# Side-chain changes in a minibinder against a Nocardiopsis kunsanensis DNA methyltransferase

The target was a class I SAM-dependent DNA methyltransferase from Nocardiopsis kunsanensis.

Target sequence: MGEPRQILDHVYALKGPAEAESTYDEWAGTYDHDTTEGLGYIAPQRAAERLSRLLPDRPRAEVLDAGCGTGLVGQALAGHGFEVVDGLDLSQAMLDIARDKGVYRGLDKADMTRSLAAEDDSYDAVICVGTLTEGHVGPEAIDELVRVARPGAPWS

Starting binder sequence: MRLRVTAELLEENGGHLFLELEREDGVPFVLVADDAAPFVPPDGEYDLDEVRELIRELREAARERRRR

All structures and changes in binding described here were predicted, and none was measured.

## Round 1

In the model, P28R, in the binder's third strand, left binding no better or worse than the baseline, the starting design. Proline had rested against target L51, L54, L55 and A125. Arginine lost L51 but kept the others and the backbone hydrogen bond to V126, so the ring appeared dispensable.

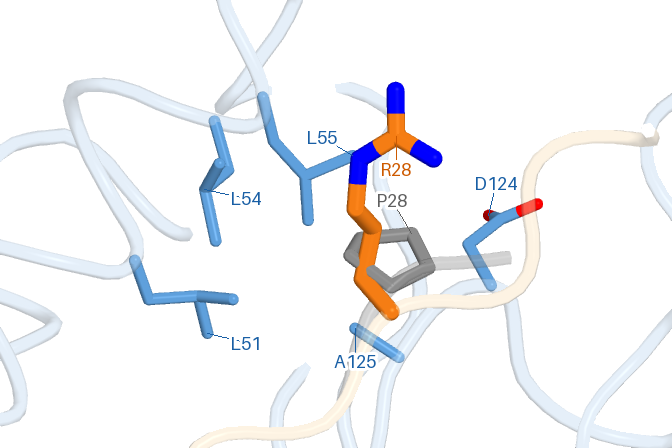
P28R beside target L51, L54, L55 and A125, with the old side chain in gray, the new one in orange and target residues in blue. In every panel, a dashed line is a polar contact in that particular model; the text counts only contacts that most of the models share.

## Round 2

With P28S, the binder was predicted to bind as strongly as the baseline. Serine gave up proline's nonpolar contacts and the backbone bond to target V126, only grazing the site. A new salt bridge from binder R23 to target D121 may have compensated.

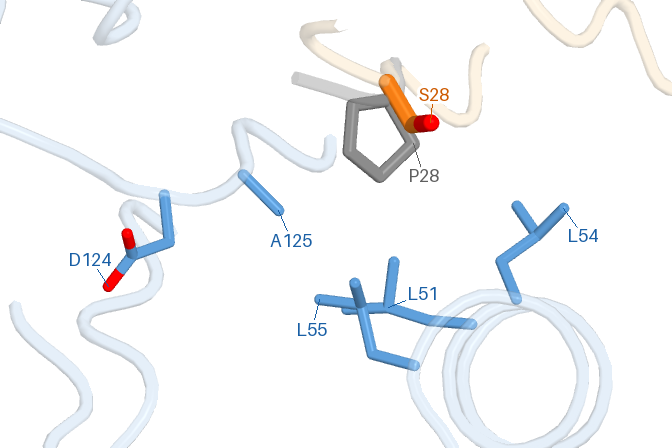
P28S with target L51, L54, L55, D124 and A125.

## Round 3

Computed binding strength for E20Q with V27I, in the binder's second and third strands, seemed level with the baseline. Glutamine replaced a salt bridge to target R50 with a hydrogen bond, suggesting that a neutral polar group could serve there. The larger isoleucine shifted contact from target A149 to R150 and P151.

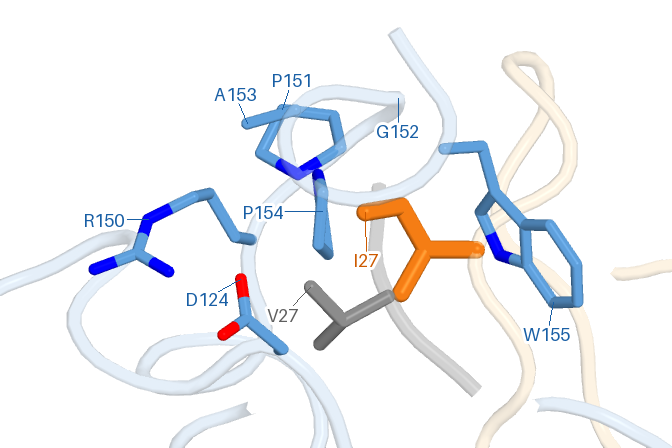
V27I near target D124, R150, P151 and G152.

## Round 4

D25N, in the loop before the binder's third strand, gave a design predicted to be on par with the baseline. The residue's backbone hydrogen bond moved from target G152 to A153. A main-chain link thus survived, perhaps because asparagine closely resembles aspartate in shape.

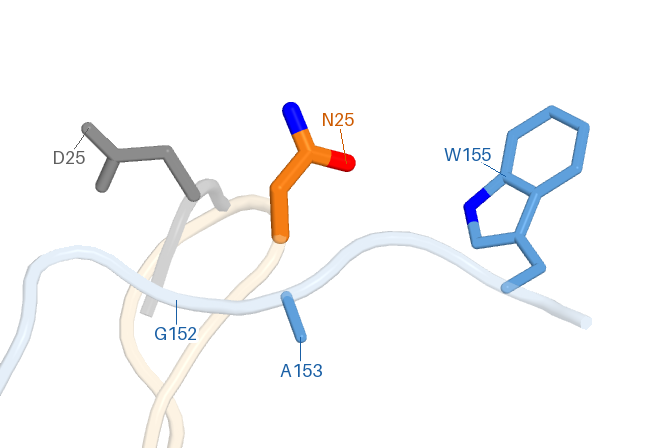
D25N with target G152, A153 and W155.

## Round 5

Under F18T, in the binder's second strand, the modelled interaction was unaffected. Phenylalanine had covered R46, A47 and R50 on a target helix, whereas threonine only brushed R50. New contacts elsewhere, including binder R23 with target D121 and P151, may have offset the loss.

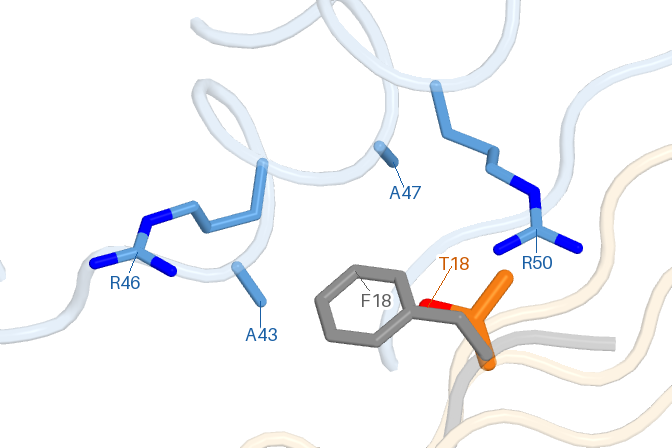
F18T facing target A43, R46, A47 and R50.

## Round 6

R59M, in the binder's helix, appeared to leave predicted binding neither stronger nor weaker. Arginine had donated hydrogen bonds to the backbone of target L132, G135 and V137. Methionine could not, but lay against G138 and P139, possibly trading polar contact for nonpolar contact of similar value.

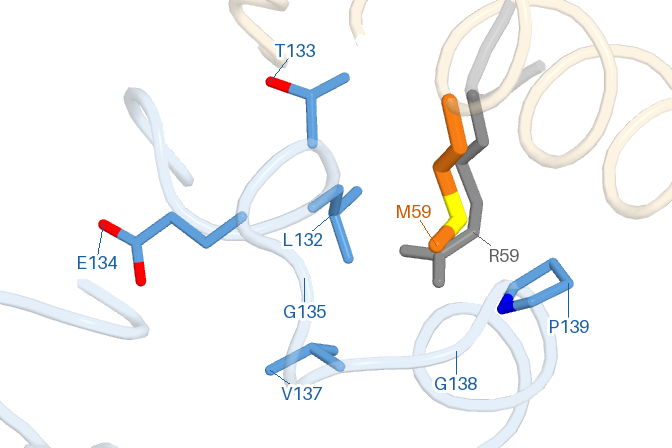
R59M beside the target segment from L132 to P139.

## Round 7

The binder carrying V27S and P28S in its third strand was expected to bind as well as the baseline. S27 exchanged valine's contact with target A149 for a hydrogen bond to the R150 backbone. S28 lost proline's nonpolar contacts but held the backbone bond to V126, so the strand pairing apparently tolerated small polar residues.

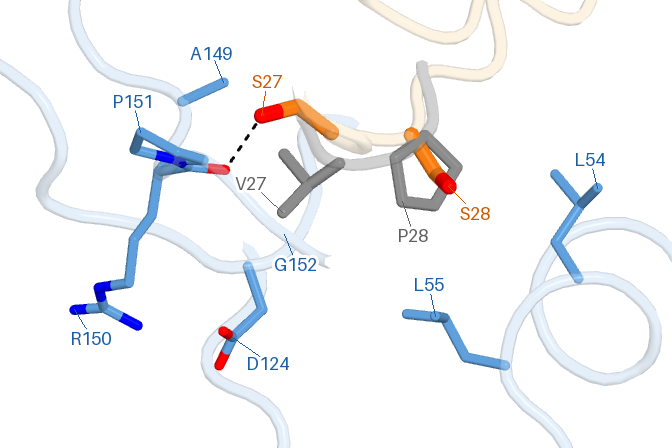
V27S and P28S near target L54, L55, D124, A149 and R150.

## Round 8

Predicted binding strength for E45D, in the binder's fourth strand, matched the baseline. Glutamate had only skimmed target W155, and the shorter aspartate made no lasting contact, so there was probably little to lose.

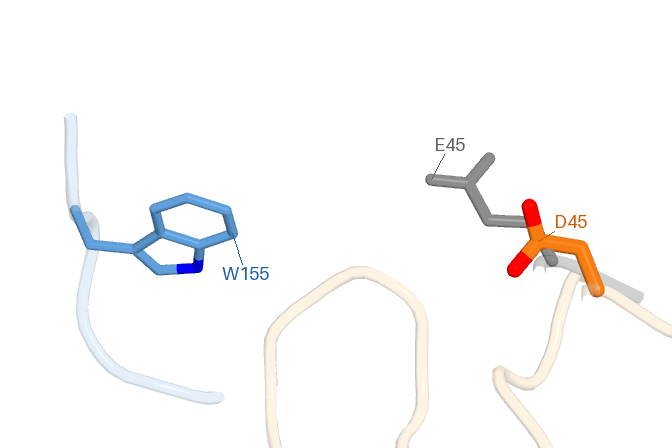
E45D with target W155.

## Round 9

I55L with R59Q, both in the binder's helix, gave a likely better binder in the model and became the new baseline. Leucine kept isoleucine's contacts with target L132 and P139 but lost I142. Glutamine retained the hydrogen bonds to the L132 and V137 backbone while losing that to G135.

Elsewhere, binder E20 gained a salt bridge to target R53, binder D35 met target Y12, and binder D34 no longer sat near the like-charged target E134. A compact, neutral donor may have suited the target loop, but neither change was tested alone.

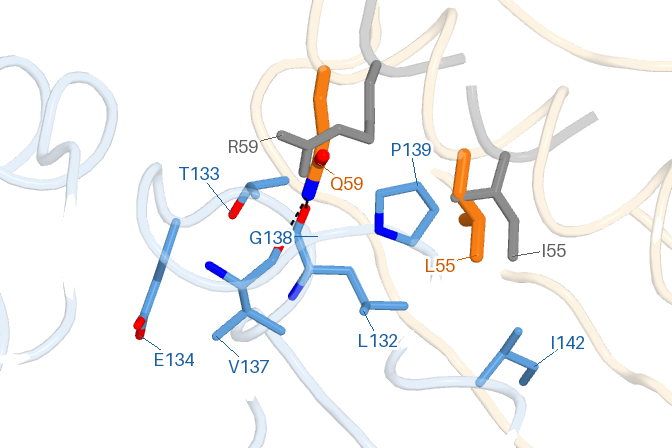
I55L and R59Q against target L132, V137, P139 and I142.

## Round 10

Under F18T with Q59V, the predicted interaction was disfavoured, and the baseline stood. Threonine kept only target R50 from phenylalanine's patch of A43, R46, A47 and R50. Valine touched target T133 but could not make glutamine's hydrogen bonds to L132 and V137.

F18T had been neutral on the starting design, which cast suspicion on valine without isolating it. Methionine had also lacked these bonds at no cost, so valine's short, branched shape, which is ill suited to helices, may have mattered.

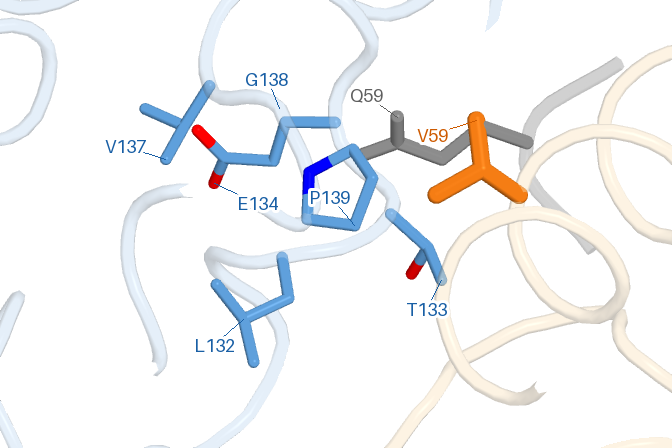
Q59V beside target L132, T133, V137 and P139.

## Round 11

In the model, E12R with D25N, both in binder loops, left the design worse at binding, and neither was kept. E12 had been in marginal contact with target I42, and arginine found no stable partner. N25 stayed against target P151 and G152 but lost the hydrogen bonds that D25 made to G152 and A153 in this baseline.

That loss offered a possible explanation, since asparagine had kept a backbone bond when it was neutral in round 4. A contribution from E12R could not be excluded.

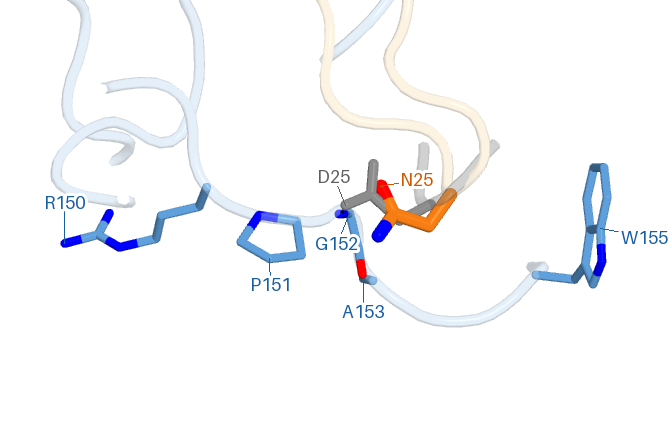
D25N near target R150, P151, G152 and A153.

## Round 12

With L3F, in its first strand, the binder was predicted to bind more strongly, and this design became the baseline. Leucine had made no consistent target contact, whereas phenylalanine reached V146 on a target helix. The larger ring plausibly covered hydrophobic surface that leucine could not. Binder D34 also gained hydrogen bonds to target Y12 and T133, and binder D35 a salt bridge to target R5.

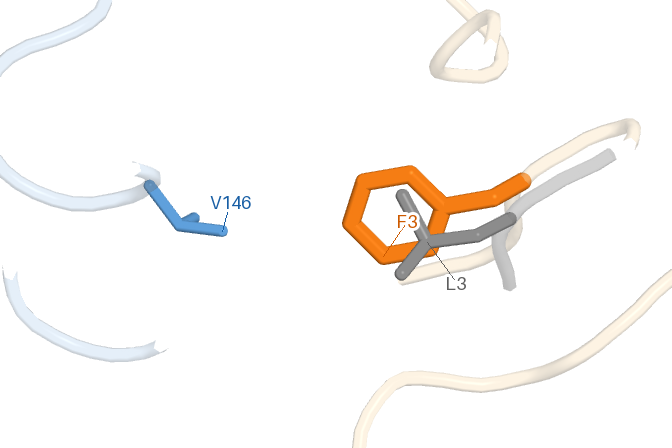
L3F with target V146.

## Round 13

Computed binding strength for V27A, in the binder's third strand, seemed higher than for the baseline, and the change was carried forward. Both residues lay only loosely against target D124, A149, R150 and G152, so local contacts did not explain the gain. Elsewhere, binder R2 and R4 gained contact with target W155, and a hydrogen bond from binder R23 moved from the target's R150 backbone to that of A149. Alanine may have let its neighbours settle better, although serine had brought no gain alongside P28S.

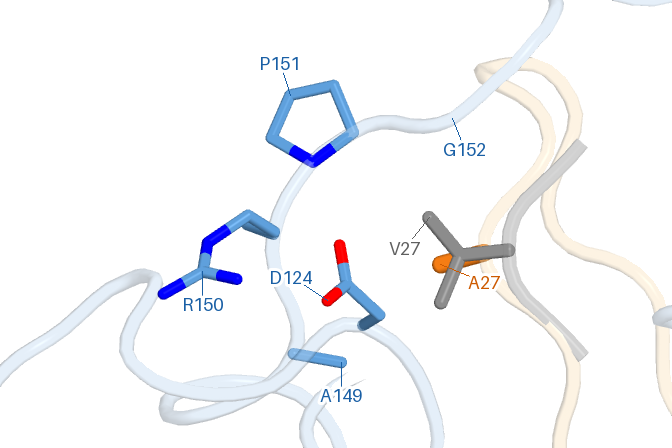
V27A among target D124, A149, R150, P151 and G152.

## Round 14

P28R, now in the improved binder, was predicted to be on par with the baseline and was not retained. Arginine lost target L51 and A125, kept L54, L55 and the backbone bond to V126, and added a backbone bond to D124. The position again seemed tolerant of very different side chains.

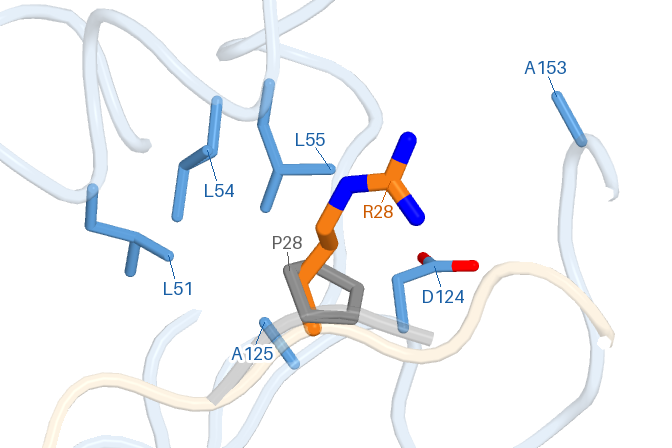
P28R with target L51, L54, L55, D124 and A125.

## Round 15

Under D25V, in the loop before the binder's third strand, the modelled interaction was strongly disfavoured, and the change was discarded. Aspartate had contacted target P151 and formed a backbone hydrogen bond with G152, while valine merely grazed G152. Binder R2 also lost contact with target W155. Aspartate readily adopts turn conformations that β-branched valine resists, so the loop may have been distorted. As in round 11, weaker predicted binding accompanied the loss of this main-chain link.

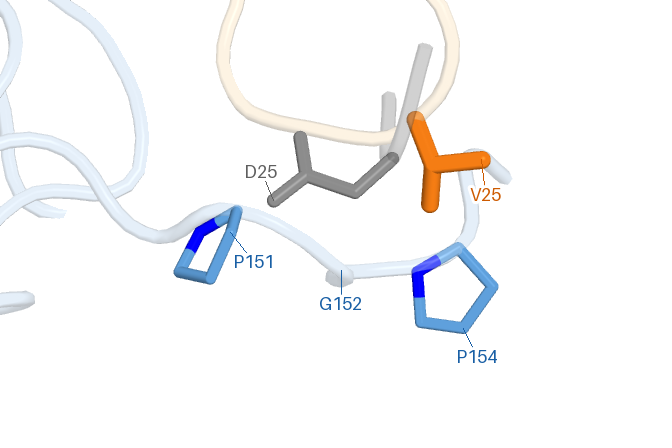
D25V near target P151, G152 and P154.

## Round 16

In the model, E24D, in the same binder loop, left binding no better or worse, and the baseline was kept. Both residues lay against target W155 and formed a backbone hydrogen bond with it, which probably made side-chain length unimportant.

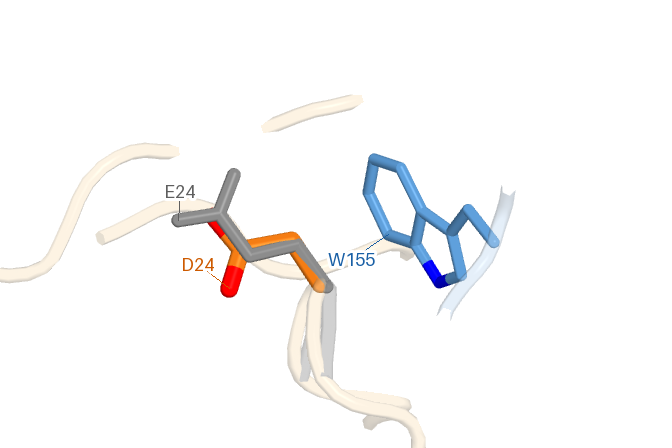
E24D with target W155.

## The resulting design

The best design was that of round 13, which carried L3F, V27A, I55L and R59Q. It was predicted to bind far better than the starting design, with a confidently modelled interface.

Final binder sequence: MRFRVTAELLEENGGHLFLELEREDGAPFVLVADDAAPFVPPDGEYDLDEVRELLRELQEAARERRRR

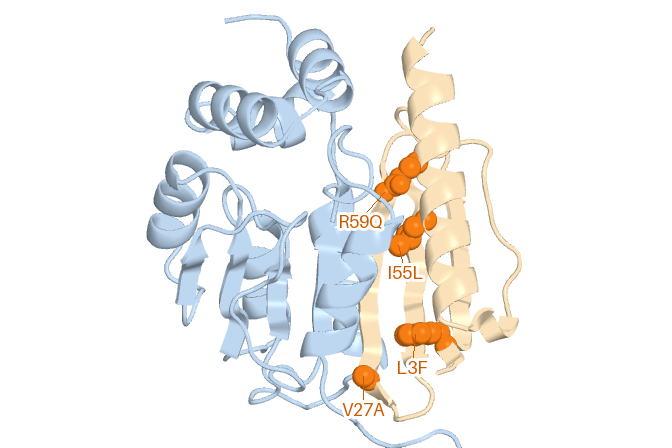
The final complex, with the target in pale blue, the binder in pale orange and side chains that differ from the start as orange spheres.

## What the predictions favoured

The favoured design paired its third strand with the target through backbone hydrogen bonds from binder P28, V30 and V32 to target V126, C128 and G130. Hydrophobic side chains at binder positions 29 to 32 lined this pairing, although they were never varied. Binder E8 and E20 complemented target R50, with glutamine apparently tolerated at 20, and binder D34, D35 and R52 supplied further polar contacts.

Among the binder positions tested, the predictions favoured an aromatic ring at 3 to reach target V146, and alanine at 27. They also favoured leucine at 55, near target P139 and I142, together with glutamine at 59 to bond with the target backbone at L132 and V137. Binder position 28 was permissive, and either acidic residue served at 24 and 45.

Aspartate was the safest choice at binder position 25, where a backbone link to target G152 or A153 seemed important. The predictions argued most strongly against valine there, and also against combining F18T with Q59V or E12R with D25N.